Client: Which surface of the target does this nanobody cover? The target is a GNAT superfamily N-acetyltransferase from Actinomycetes, possibly a single domain of it.

Target sequence: MSTNDVVIRRANTSDASAVAEVWLRSYTAALPTVRRAHADEQVRDWFLHVVVPSRETWVATVAGSVVGVMVLDGDHLDQLYLDPSWRGRTIGDRFVALAKERRPGGLELWTFQVNGPAQRFYGRHGFVAVERTDGSGNEEREPDVRYVWRPEPGGLRDDRRG

Starting nanobody: QLQLVESGGGLVQPGGSLRLSCAASGFTFSSSTMAWVRQPHGKGLEYIATIHDNGNQKWYSDSVKGRFTISRDNAKNTLYLQMNSLKPEDTAMYYCAKTTSSQYSNFRIDYKGQGTQVTVSS

Computed backbone of the complex, before any changes:
Amino acid sequence: MSTNDVVIRRANTSDASAVAEVWLRSYTAALPTVRRAHADEQVRDWFLHVVVPSRETWVATVAGSVVGVMVLDGDHLDQLYLDPSWRGRTIGDRFVALAKERRPGGLELWTFQVNGPAQRFYGRHGFVAVERTDGSGNEEREPDVRYVWRPEPGGLRDDRRG
Amino acid sequence: QLQLVESGGGLVQPGGSLRLSCAASGFTFSSSTMAWVRQPHGKGLEYIATIHDNGNQKWYSDSVKGRFTISRDNAKNTLYLQMNSLKPEDTAMYYCAKTTSSQYSNFRIDYKGQGTQVTVSS
């Protein structure tokens, strides 16, 4: 099946509510054992007043409905969420490809250690785990892991000359 | 070099007030979400207040809400924490932090200063 029905575009203010709902559903599905630091309404406020207005935010839509979100903040892949019913359809792969295009010098991110699927996903995309924590540095106090992606030096560098 | 330098801590009686400052350099302060975190002796870190880069969105932990006020001056690259009605339980090392997010977390410490001690004792 073609992914031509999925449109990836910059978010605008009218997307903020739908983006927040994707985040909330994705969290519940992915992290049932991790207690959230913020109530649902705080999350909605955050997307409306902080994320969408001030961070590079991309949405994936199908028939006008938001099914995924990616947020870039500097060199951080800040957020990447898909509606649970739209996982496994390469939308995440397209988001990561876009992130690398937008940040060709490198990317980093943090994810929870209990999120095995996310770790496998980023590993498949060339991210490498470089630091693991006990969680004392995040609001959830949940062990997390820092992943880094770097482009290959000089692209297809040929060192057979030397 | 990225630096966060806290000041304004000290010894204060219960019910007193202190104003903490944090001088930031080596990064674009006006584009960064900033936080105050504290560490009571022998305890883990506690997020107590955050402030978004535009200054209009603030968050406070329940332990300090109504007593502490976070603010920022982007022209001076300075973060502030006004602490009123201080209690012995507020005794801790206080750190200024530049934050980032992790997947499914709103805030994570990216860099933390050396801290300034606040001691509330009669």

Consultant: It covers helices rich in aromatic residues, neighboring strands and an acidic loop, mostly with its CDR3 loop. Every structure and every change in binding here is computed, with none measured. Numbering runs sequentially along each chain, without an antibody scheme.

Client: Each trial edits the baseline, the best binder so far. The first is Q103→L. This glutamine hydrogen-bonds to the backbone of target L77 and L80, touches Q79 and T111, and pairs its own backbone with W110.

Consultant: The edit is expected to hurt, so the baseline stays. No reliable pose emerges, but leucine's side chain cannot form hydrogen bonds, which probably leaves the target's backbone short of a partner.

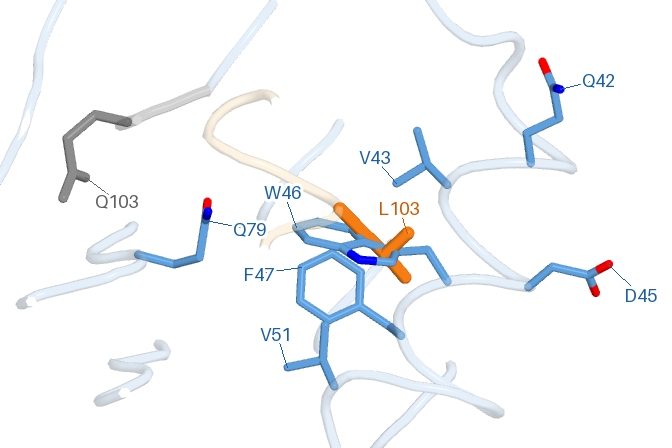
Q103→L is overlaid on the earlier pose near target Q42, W46 and Q79, with the old side chain gray, the new one orange and target residues blue. Dashes in these pictures mark polar contacts in a single prediction; the text follows the consensus of the predictions, so the two can differ.

Client: What about R108→W? The arginine lies against target W110 and N138 and forms a salt bridge with D144.

Consultant: The calculation strongly disfavors it, and arginine remains. The variant cannot be placed with confidence. Replacing a flexible, positive side chain with a neutral ring presumably sacrifices the charge pairing.

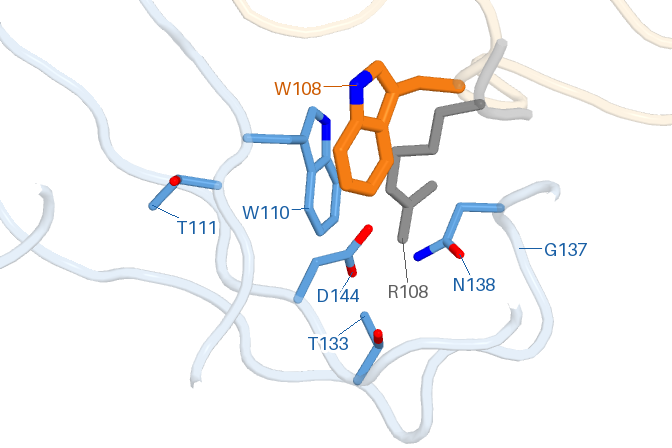
R108→W is overlaid on the earlier pose beside target W110, N138 and D144.

Client: Binder S105 touches target F112 and hydrogen-bonds to E140. How does S105→E fare?

Consultant: It is predicted to be harmful and is dropped. Its pose is uncertain, though a longer, negative side chain could crowd the site or repel target E140.

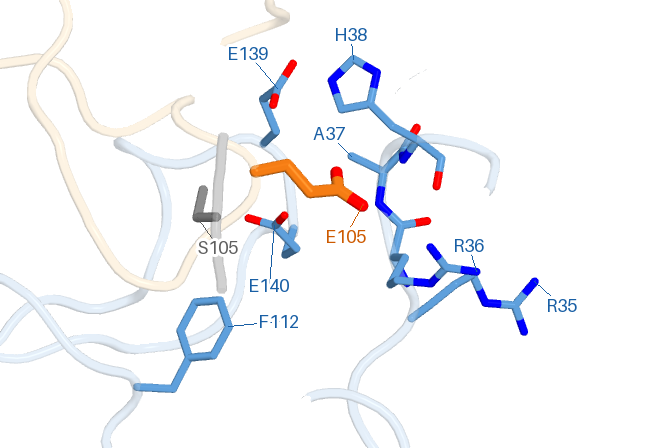
S105→E is overlaid on the earlier pose near target H38, F112 and E140.

Client: And S102→T, where the serine rests on target W110?

Consultant: That is predicted to be harmless, without a clear gain, so serine stays. Threonine keeps the contact, and its backbone hydrogen-bonds to target Q79, while binder S101 loses its bond to that residue. There seems to be room for an extra methyl group.

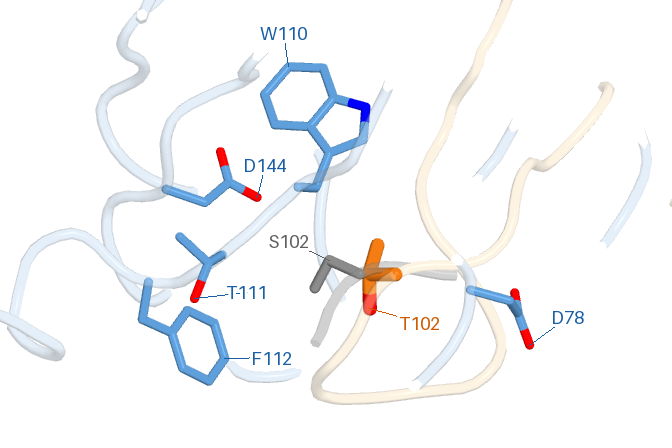
S102→T is shown with target D78, W110 and F112.

Client: What does S102→Y do at that same contact with target W110?

Consultant: Tyrosine is expected to hurt and is not kept. With no dependable pose, I can only infer that the ring is too bulky here.

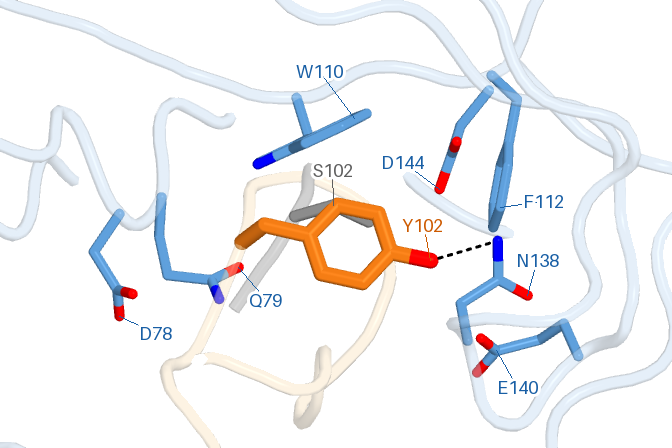
S102→Y appears among target Q79, W110 and F112.

Client: Outside CDR3, binder Q57 leans on target H49 and V50. What happens with Q57→F?

Consultant: The calculation favors it, and it enters the baseline. Phenylalanine sits against target D45 and V50. Elsewhere, binder S101 gains a hydrogen bond to target R55 while losing the one to Q79, and binder F107 gains a backbone bond to target E139. The ring may cover this partly nonpolar helix face better, although the distant adjustments could also contribute.

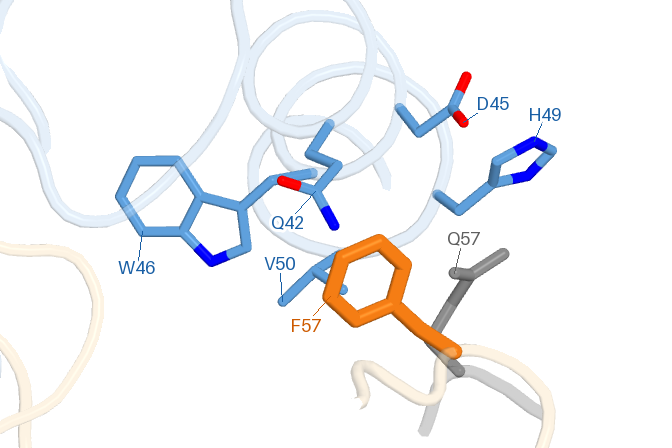
Q57→F is shown beside target D45, H49 and V50.

Client: Next is Y104→I. The tyrosine hydrogen-bonds to target S26, nestles among Y27, L31, Y81 and F112, and bonds to Y81 through its backbone.

Consultant: This edit is predicted to be harmful, so tyrosine is retained. The pose shifts, with isoleucine meeting target W23, H38, V43 and W46, and binder S102 and Q103 losing some strand contacts. The ring and its hydroxyl probably help hold the loop in place.

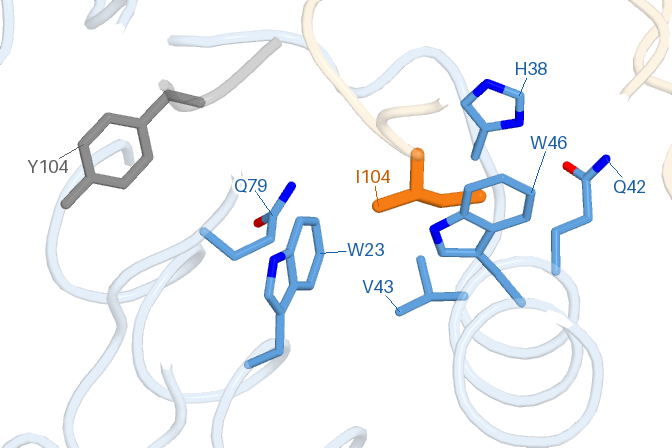
Y104→I is shown near target W23, H38 and W46, with the old binder overlaid on the new pose.

Client: Binder H52 touches target V50. Does H52→V matter?

Consultant: It is expected to neither help nor hurt, leaving the baseline unchanged. Valine contacts target W46 and V50, which suggests that the histidine ring is dispensable.

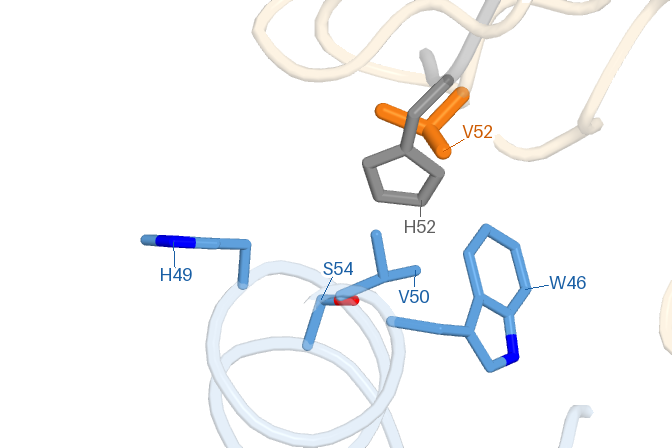
H52→V appears with target W46, H49 and V50.

Client: How about S101→Q? The serine now hydrogen-bonds to target R55 and D78.

Consultant: Glutamine is expected to help and is carried forward. It lies against target W46 and D78 and hydrogen-bonds to Q79, while binder D53 gains a salt bridge with target R55. Binder N106 and F107 lose some packing. The longer side chain may span this gap better while freeing the target's arginine for a charged partner.

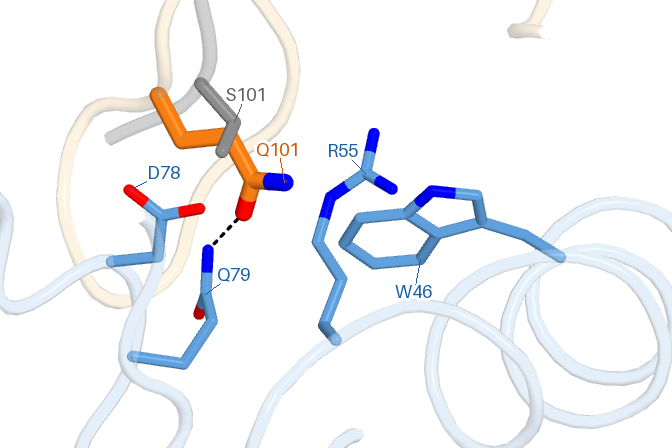
S101→Q is shown among target W46, R55, D78 and Q79.

Client: Binder F107 touches target W46 and E139, with backbone hydrogen bonds to the latter. What comes of F107→L?

Consultant: The swap is predicted to be harmless but no improvement, so phenylalanine stays. Leucine keeps the interactions with target E139 and gives up W46, which binder N106 picks up. The backbone probably does much of the work here.

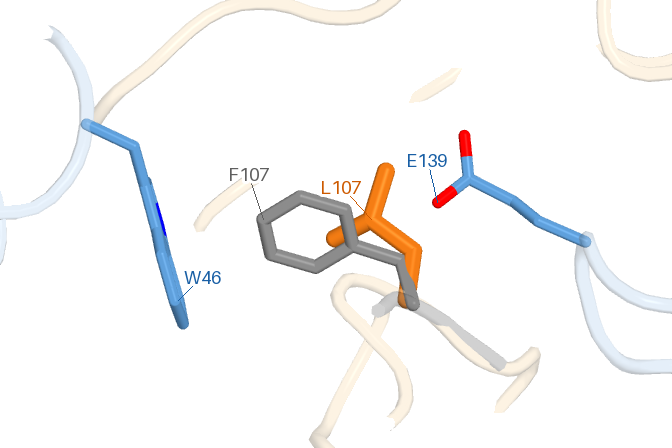
F107→L appears beside target W46 and E139.

Client: And S105→K? In this baseline, the serine hydrogen-bonds to target E140 and, through its backbone, to Q79.

Consultant: Lysine is disfavored by the calculation and set aside. Instead of pairing with target E140, it lies among W23, H38, V43 and W46, and binder D53 loses its salt bridge. Since both charges fare poorly, serine's small size and hydroxyl are probably what suit the site.

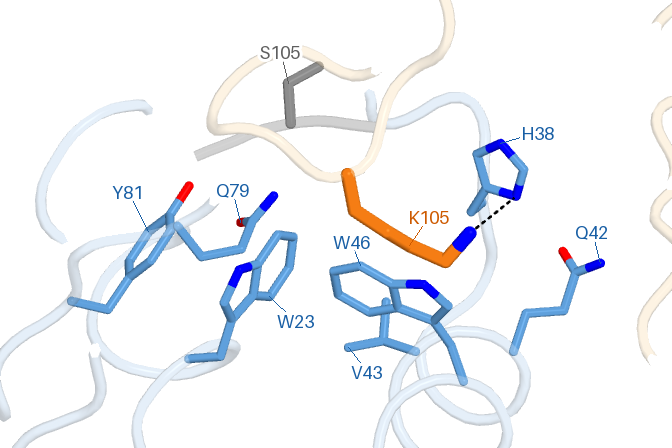
S105→K is shown with target W23, H38, V43 and W46.

Client: Back at the serine against target W110, what about S102→F?

Consultant: It is predicted to be very harmful, and the baseline holds. The ring contacts target W110, T111, F112, N138 and D144, but binder Q101 and Y104 lose hydrogen bonds to target Q79, and binder Q103 loses its bond to target L77. As with tyrosine, bulk is the likely problem: the added packing seems to disturb the neighbors' polar contacts.

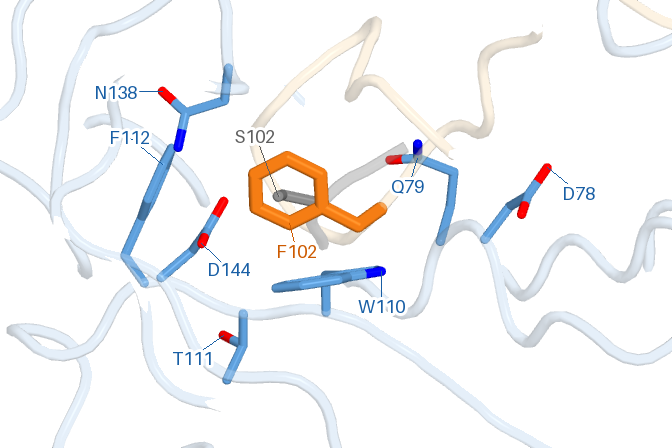
S102→F appears among target W110, T111, F112, N138 and D144.

Client: What does H52→A do, given the histidine's contact with target V50?

Consultant: Alanine is predicted to be helpful and joins the baseline. It still touches target V50, while binder N54 gains a hydrogen bond to the backbone of target H49, and binder F107 meets target H38. A very small side chain may let this loop settle in a way that neither histidine nor branched valine allows.

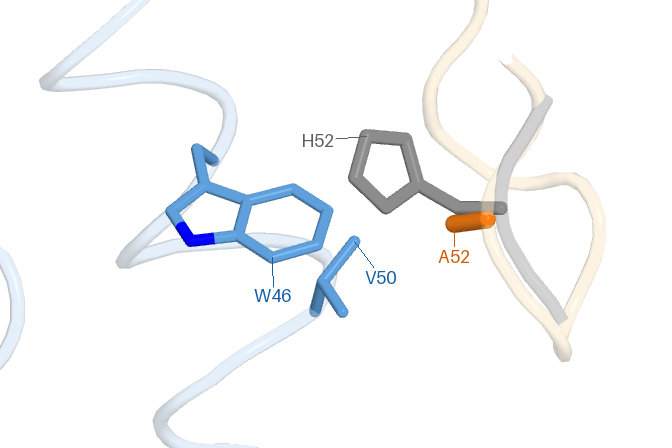
H52→A is shown beside target W46 and V50.

Client: Binder N106 contacts target H38. How is N106→F judged?

Consultant: It is favored by the calculation and becomes part of the baseline. The ring fits among target W23, H38, V43 and W46, and binder F57 gains contacts with target H38 and Q42, though binder T33 loses a hydrogen bond to target R55. Filling that largely aromatic pocket probably outweighs the losses.

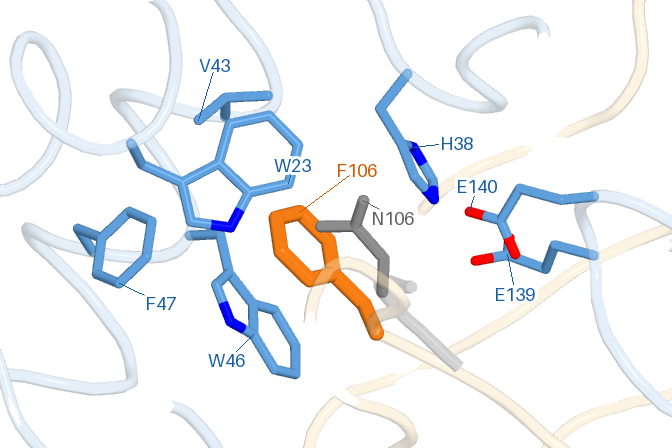
N106→F appears among target W23, H38, V43 and W46.

Client: And Q103→W? The glutamine now touches target Q79 and Y122, hydrogen-bonds to Y122 and the L77 backbone, and pairs backbones with W110.

Consultant: That is expected to hurt badly, so glutamine stays. Tryptophan keeps the backbone pairing, bonds to the backbone of target L80 and contacts L80, T111, A118 and Y122. Binder S102 loses its bond to the backbone of target W110. Taken with leucine, this suggests that the site needs glutamine's slim amide, which both donates and accepts hydrogen bonds.

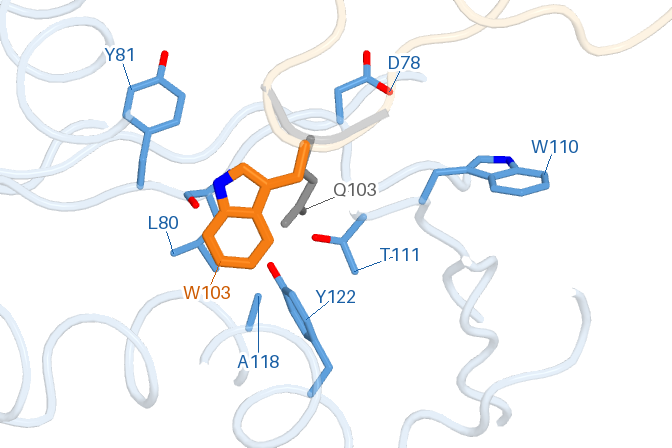
Q103→W is shown with target L80, T111, A118 and Y122.

Client: Which design ranks best overall?

Consultant: The one carrying H52→A, Q57→F, S101→Q and N106→F. Its predicted binding is far better than that of the start, and its interface is modelled with confidence.

Final sequence: QLQLVESGGGLVQPGGSLRLSCAASGFTFSSSTMAWVRQPHGKGLEYIATIADNGNFKWYSDSVKGRFTISRDNAKNTLYLQMNSLKPEDTAMYYCAKTTQSQYSFFRIDYKGQGTQVTVSS

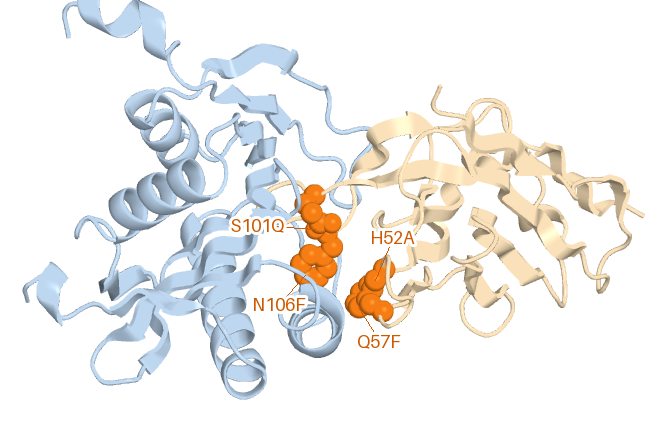
The whole final complex shows the target in pale blue and the binder in pale orange, with side chains that differ from the start as orange spheres.

Client: So what does this target want from a binder?

Consultant: The predictions favor a CDR3 that combines precise polar contacts with well-placed rings. On the polar side, they prefer glutamine at binder 101 and 103 against the target's strands, serine at binder 105 by target E140, and arginine at binder 108 opposite target D144. Rings suit the helices: tyrosine at binder 104 by target S26 and Y27, phenylalanine at binder 106 between target W23 and W46, and another at binder 57.

Binder 52 does best as alanine, 102 should stay as small as serine or threonine, and 107 accepts leucine or phenylalanine with its backbone bonds intact. The predictions argue against rings at binder 102, long charged side chains at 105, hydrophobic replacements at 103 or 108, and losing the tyrosine at 104. Extra packing seems worthwhile when it leaves the loop's hydrogen bonds to the target's strands largely in place.